The target is a DUF7344 domain-containing protein from Halobacteria, and the sequence used here may be a single domain of it. Its binding site combines strands and loops with neighboring helical surface, and the binder is a 114-residue nanobody (VHH).

Target sequence: MKELQKISLSLNDSFEALSNSRRRRVILLISRSKEPIPASDLAREIAANENQIDPNQVTGKQRSRVYIALIQSHLGLLDGLGVVEFDERAKLVAETDNTQPLANYIELLRRNCNVERGGT

Starting nanobody: QVQLQESGGGLVQAGGSLRLSCAASGSTSNIDSWGWYRQAPGKQREFVAISGYSLTHYAGSVKGRFTISRDNAKNTVYLQMNSLEPEDTAVYYCNVLREDRQYWGQGTQVTVSA

Here is the predicted structure of the unmutated complex.
């Protein structure tokens, strides 16, 4: 049985981080990466998931809608909670010690919840 | 366009040190990040280190041994490599992210002998 890593966030902060499908997808994408990910690449992957298409089929409009939301809201929120590290000027996102434990909780919750279309 | 030139590679014994340099020329305003990647024979290119404005991040295999630093006045990034191991043998590539585009140098060979 895999031991769950301790999350350093409060329960309320953890729920705030996880209460949005795009934020959940960011957490999952960052937890699976060996390197920091540009926000534009995150936007493409999220847009692909939301529209159920391959990333190479994502239109500029689809990507831009997600990118704006990430830059103006979600990445700053996740950074402020310590869930990811966001270099706002470089537009790069990296993992923290909290990223993998929260990703594990997302996967656990998904098994026991109804799946939303385009969400994690 | 950004042109990148790496230097400082060579042959070194295990436990030794090398310092790589990468100078950027051309359109060097608004560089978002500087990075180092490496590729061993028969393997895919892998991430080594990256330096943004506030973020510095290392691959787990090099953390504590390698240090990325930059001199913005010279448009140059460095990779200090300490405690080198034979597994560090690779061609090391400089990478720049600028305005959502990546630019790559031609690489410098690092060989670590047992």
């Amino acid at each position: 049985m895999k031991e769950l890593q301790k999350i350093s966030l409060s329960l309320n902060d953890s729920f705030e981080a996880l209460s949005n499908s795009r934020r959940r997808r960011v957490i999952l994408l960052i937890s699976r990466s060996k390197e920091p990910i540009p926000a534009s690449d995150l936007a493409r992957e999220i847009a692909a998931n939301e529209n159920q298409i391959d990333p190479n089929q994502v239109t500029g409009k689809q990507r831009s809608r997600v990118y704006i939301a990430l830059i103006q809201s979600h990445l700053g929120l996740l950074d402020g909670l310590g869930v990811v590290e966001f270099d706002e000027r470089a537009k790069l996102v990296a993992e923290t010690d909290n990223t993998q434990p929260l990703a594990n909780y997302i996967e656990l919750l998904r098994r026991n919840c109804n799946v939303e279309r385009g969400g994690t | 366009q950004v042109q990148l030139q790496e230097s400082g590679g060579g042959l070194v014994q295990a436990g030794g040190s090398l310092r790589l340099s990468c100078a950027a020329s051309g359109s060097t305003s608004n560089i978002d990040s500087w990075g180092w990647y490496r590729q061993a024979p028969g393997k895919q290119r892998e991430f080594v280190a990256i330096s943004g404005y506030s973020l510095t991040h290392y691959a787990g295999s090099v953390k504590g041994r390698f240090t990325i630093s930059r001199d913005n006045a010279k448009n140059t990034v460095y990779l200090q490599m300490n405690s080198l191991e034979p597994e560090d043998t690779a061609v090391y590539y400089c990478n720049v992210l600028r305005e959502d585009r990546q630019y790559w140098g031609q690489g410098t060979q690092v060989t670590v002998s047992a």

Residues are numbered sequentially along each chain, without an antibody numbering scheme. All structures and binding effects described here are computed predictions, and none has been measured.

At the start, the binder's CDR2 lies along the target stretch from E85 to A94 and also reaches target P36. Binder framework residues Y37 and F47 meet target E35, with F47 also covering P36. Each round makes one swap in the working design, the best binder so far, and is judged against it.

Round 1 tests L55F, which is predicted to worsen binding. Leucine at this CDR2 position rests against target E85, D87 and A94 and forms a backbone hydrogen bond to D87. The phenylalanine variant has no reliable docked model, so its contacts are unknown. A rigid aromatic ring may fit this spot less well than the smaller, branched leucine. L55 stays.

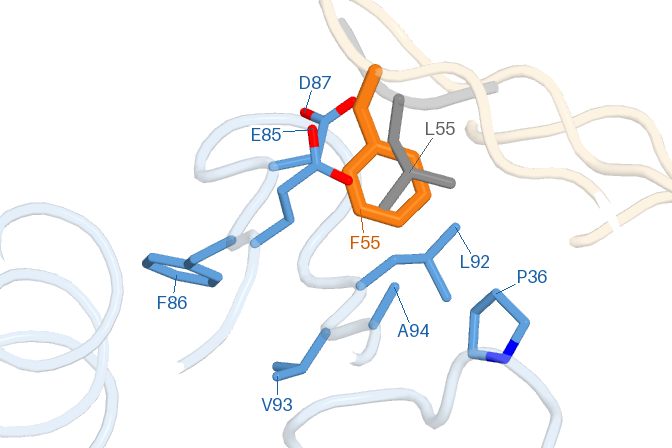
L55F near target E85, D87, L92 and A94, with the old side chain in gray, the new one in orange and target residues in blue. Dashes in these pictures mark polar contacts in a single prediction; the text follows the consensus of the predictions, so the two can differ.

In round 2, the binder carrying D100N outperforms the working design in predicted binding. This CDR3 swap removes a negative charge while keeping nearly the same shape. Both side chains only graze target S40, although binder L55 gains contact with target L92. The local contacts do not explain the gain. D100N is carried forward.

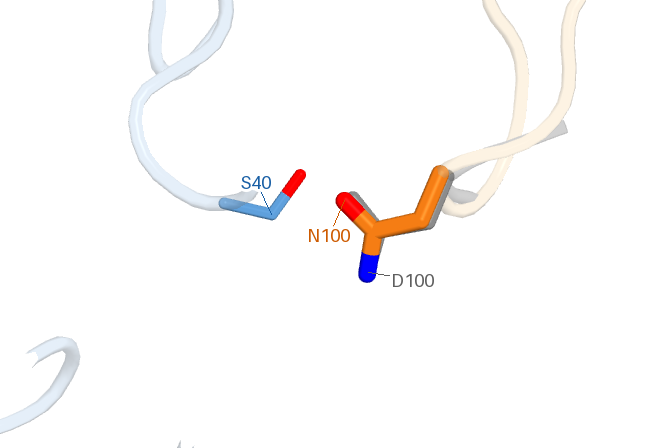
D100N beside target S40.

In round 3, modelled binding for the G52L variant is far weaker than for the working design. The CDR2 glycine makes only glancing contact with target D87 and A90, and the leucine variant cannot be placed with confidence. Glycine probably lets the loop approach the target closely, or adopt a shape that a bulky residue disrupts. G52 is retained.

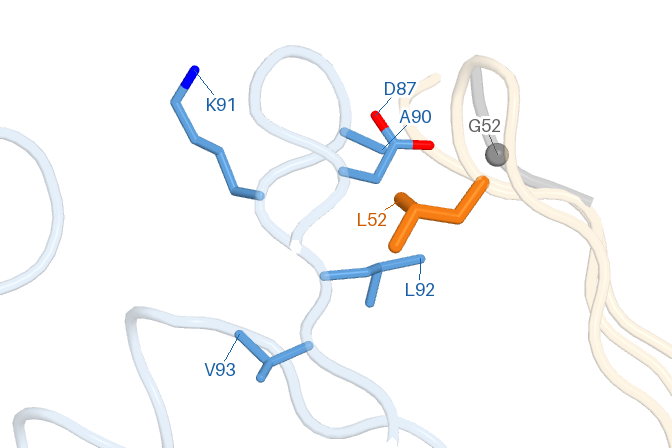
G52L laid onto the earlier design's pose, near target D87, A90, K91 and L92.

Once S54Y is introduced in round 4, the nanobody becomes a weaker binder in the prediction. Like serine, tyrosine keeps this CDR2 position's backbone hydrogen bond to target D87. Its ring adds contact with D87 and R89, but binder L55 loses touch with target L92. Accommodating the ring may shift the loop enough to outweigh the added surface. The swap is dropped.

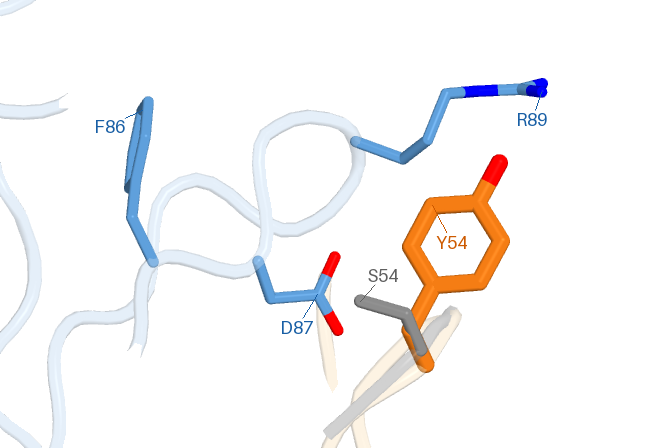
S54Y with target F86, D87 and R89.

Engineered into the working design in round 5, D32Q tightens predicted binding. The CDR1 aspartate lies against target A90, and glutamine keeps that contact while adding a hydrogen bond to the A90 backbone. Its longer reach and its ability to donate a hydrogen bond plausibly account for the gain. Elsewhere, binder N100 settles against target S40, while binder L55 slips away from target L92. The working design now carries D32Q/D100N.

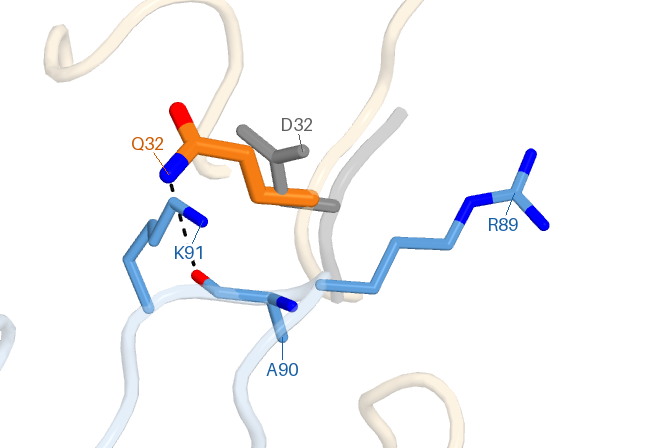
D32Q with target R89, A90 and K91.

Round 6 brings Y53K, which tends to worsen binding in the model. The CDR2 tyrosine lies across target R89 and A90, and its backbone hydrogen bonds to D87. Lysine preserves these contacts but brings a positive charge close to R89. Repulsion is a likely cause, perhaps together with the loss of the flat aromatic surface. Y53 stays.

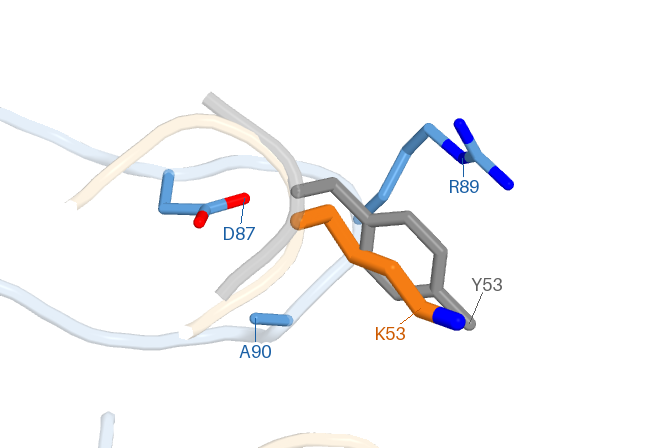
Y53K with target D87, R89 and A90.

With H57V in round 7, the binder is predicted to outperform the working design. Histidine and valine at this CDR2 position both contact target P36, and with valine, binder L55 regains target L92. A compact hydrophobic side chain may suit the proline ring and leave the neighboring leucine room to settle. The swap is kept, giving D32Q/H57V/D100N.

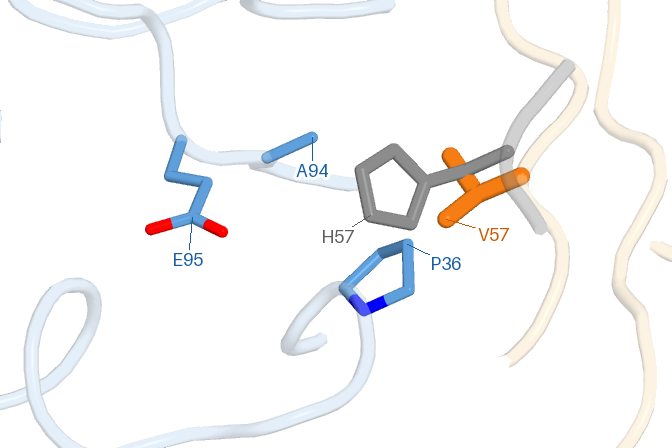
H57V with target P36, A94 and E95.

In round 8, computed binding for the N100D variant is about level with the working design. Restoring the original aspartate keeps the contact with target S40 and adds a hydrogen bond to it, without clear benefit. The earlier advantage of asparagine therefore does not reappear in this background, which argues against a firm need for a neutral residue. N100 remains.

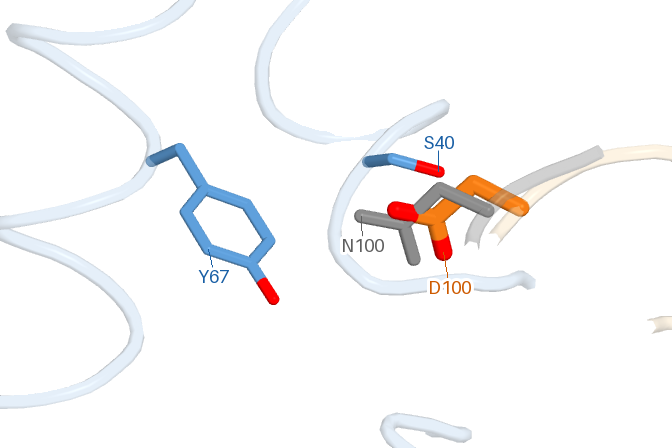
N100D with target S40 and Y67.

Once I50P is introduced in round 9, the nanobody is expected to be a far weaker binder. The CDR2 isoleucine spans target P36 and L92, linking two parts of the site, whereas proline makes no lasting contact with the target. Losing this hydrophobic bridge is a likely cause, and proline may also distort the strand leading into the loop. I50 is retained.

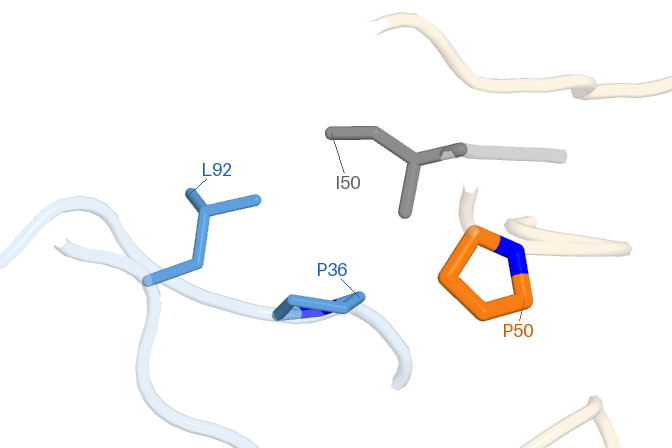
I50P with target P36 and L92.

Placed in the working design in round 10, L97M leaves predicted binding about where it was. Leucine and methionine at this CDR3 position both rest against target P38. The two are similar in size and hydrophobicity, and the proline appears to accept either a branched or a straight chain. The working design keeps L97.

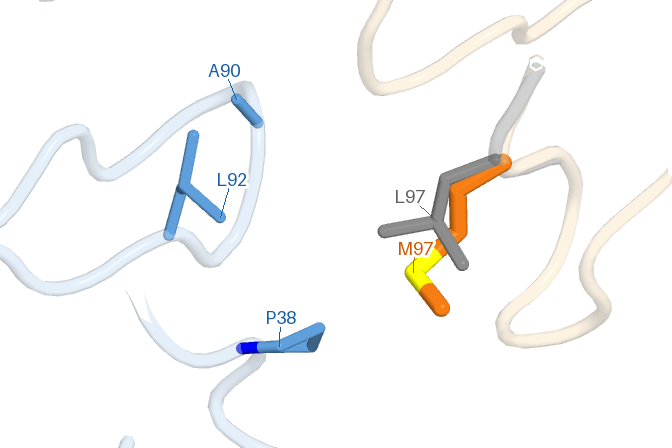
L97M with target P38, A90 and L92.

Round 11 tests Y53R, which is predicted to worsen binding greatly. Tyrosine contacts target R89 and A90 and bonds to D87 through its backbone, but the arginine variant yields no dependable arrangement to compare. Together with Y53K, the result suggests that a positive side chain is poorly suited to a position beside target R89. The swap is discarded.

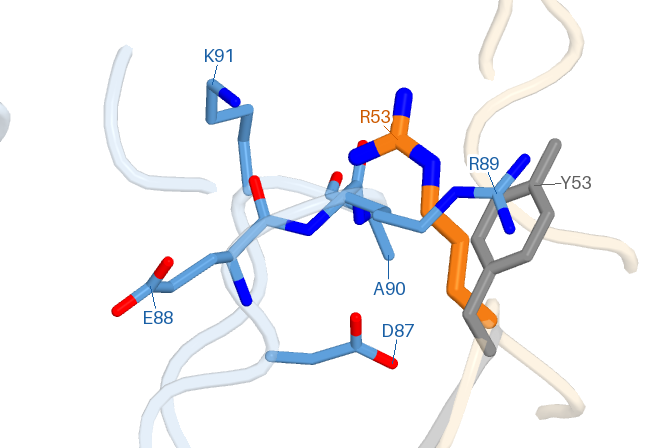
Y53R laid onto the earlier design's pose, near target D87, E88, R89 and A90.

In round 12, the binder carrying L55P falls far below the working design in modelled binding. Leucine here contacts target E85, D87, L92 and A94, with a backbone hydrogen bond to D87. The proline variant cannot be docked reliably. Proline lacks a backbone amide hydrogen, restricts the loop and has less reach, so it may compromise both the bond and the packing. L55 stays.

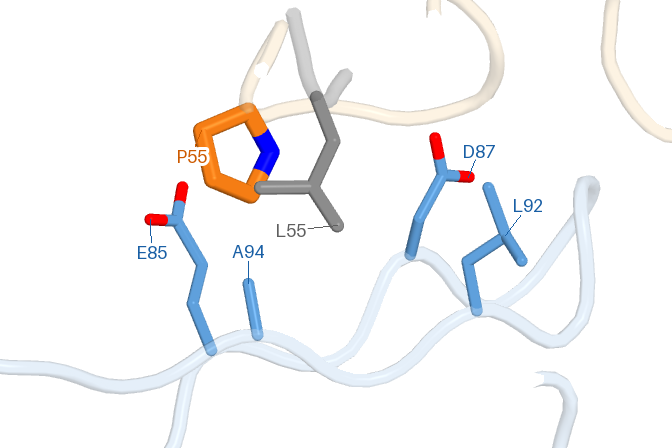
L55P laid onto the earlier design's pose, near target E85, D87, L92 and A94.

In round 13, predicted binding for the S54K variant is roughly level with the working design. Lysine retains serine's backbone hydrogen bond to target D87. It adds a salt bridge with target D79, a hydrogen bond to the F86 backbone, and contact with E85 and D87. The cost of ordering and desolvating a flexible, charged chain may offset these additions, though it is tolerated better than tyrosine was. S54 remains.

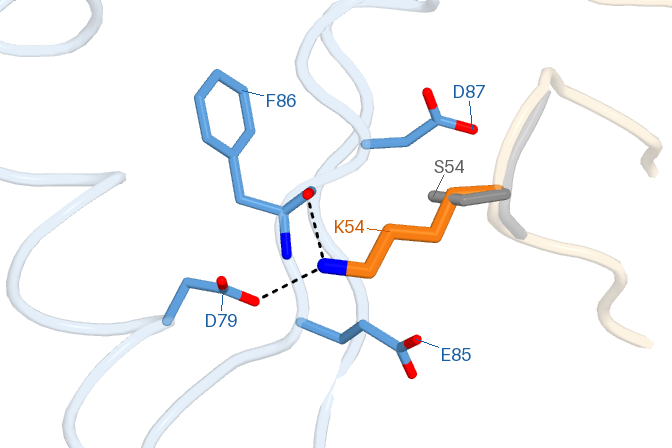
S54K with target D79, E85, F86 and D87.

Once N100E is introduced in round 14, the nanobody is predicted to bind neither appreciably more tightly nor more weakly. Asparagine rests against target S40, while the longer glutamate also hydrogen bonds to S40 and target Y67. As with aspartate, the new bonds may do little more than replace bonds to water. N100 is kept.

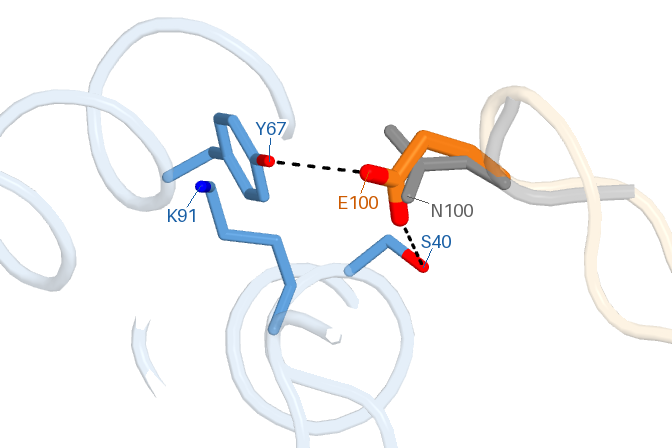
N100E with target S40, Y67 and K91.

Built into the working design in round 15, L97W roughly preserves computed binding. Tryptophan keeps leucine's contact with target P38 and extends to target D41, while binder N100 gains a hydrogen bond to target Y67. The position evidently has room for a large ring, but the extra contacts bring no clear return. L97 stays.

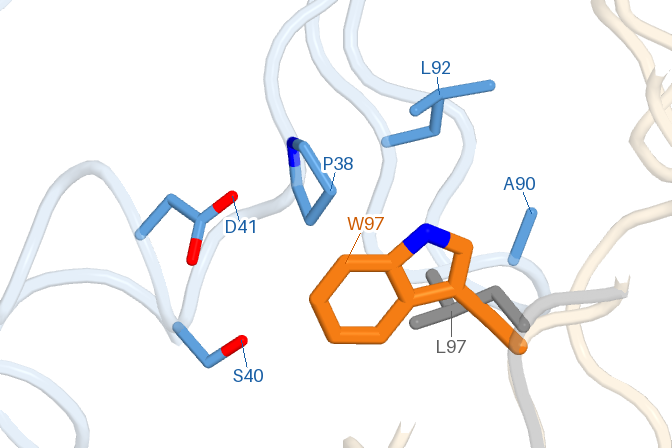
L97W with target P38, S40 and D41.

Round 16 brings N100L, which tends to worsen binding in the model. Leucine contacts target S40 just as asparagine does, so the contacts alone do not explain the loss. Since aspartate and glutamate are tolerated, the surface near the hydroxyls of target S40 and Y67 probably prefers a polar partner. The swap is dropped.

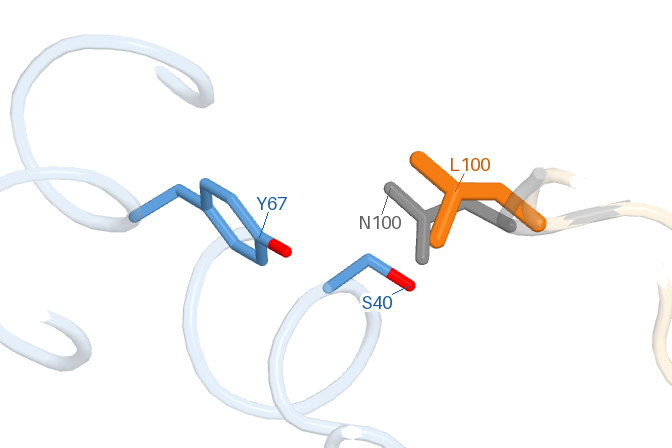
N100L with target S40 and Y67.

The best design overall is D32Q/H57V/D100N. It is predicted to bind far better than the starting nanobody, and its interface is modelled with confidence.

Final nanobody: QVQLQESGGGLVQAGGSLRLSCAASGSTSNIQSWGWYRQAPGKQREFVAISGYSLTVYAGSVKGRFTISRDNAKNTVYLQMNSLEPEDTAVYYCNVLRENRQYWGQGTQVTVSA

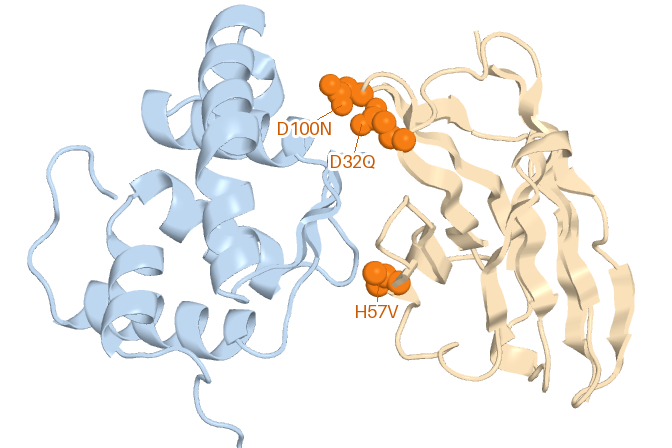
The whole final complex, with the target in pale blue, the binder in pale orange and the side chains that differ from the start as orange spheres.

For this target, the predictions favor a closely fitted CDR2 whose backbone, at binder positions 53 to 55, hydrogen bonds to target D87. They favor glycine at 52, tyrosine at 53 against target R89 and A90, and leucine at 55 against target E85, L92 and A94. Binder position 54 accepts serine or lysine. Aliphatic side chains suit the surface around target P36, with binder I50 bridging to target L92 and V57 alongside. In CDR1, glutamine at 32 is favored and reaches the target A90 backbone. Binder Y37 and F47 maintain their contacts around target E35 and P36, but no swap tests them.

CDR3 is more permissive, accepting leucine, methionine or tryptophan at 97 against target P38, and a polar or acidic residue at 100 beside target S40. The predictions disfavor proline at binder positions 50 and 55, bulk at 52, positive charge at 53, the aromatic rings tried at 54 and 55, and leucine at 100. Added hydrogen bonds or salt bridges do not by themselves ensure tighter predicted binding.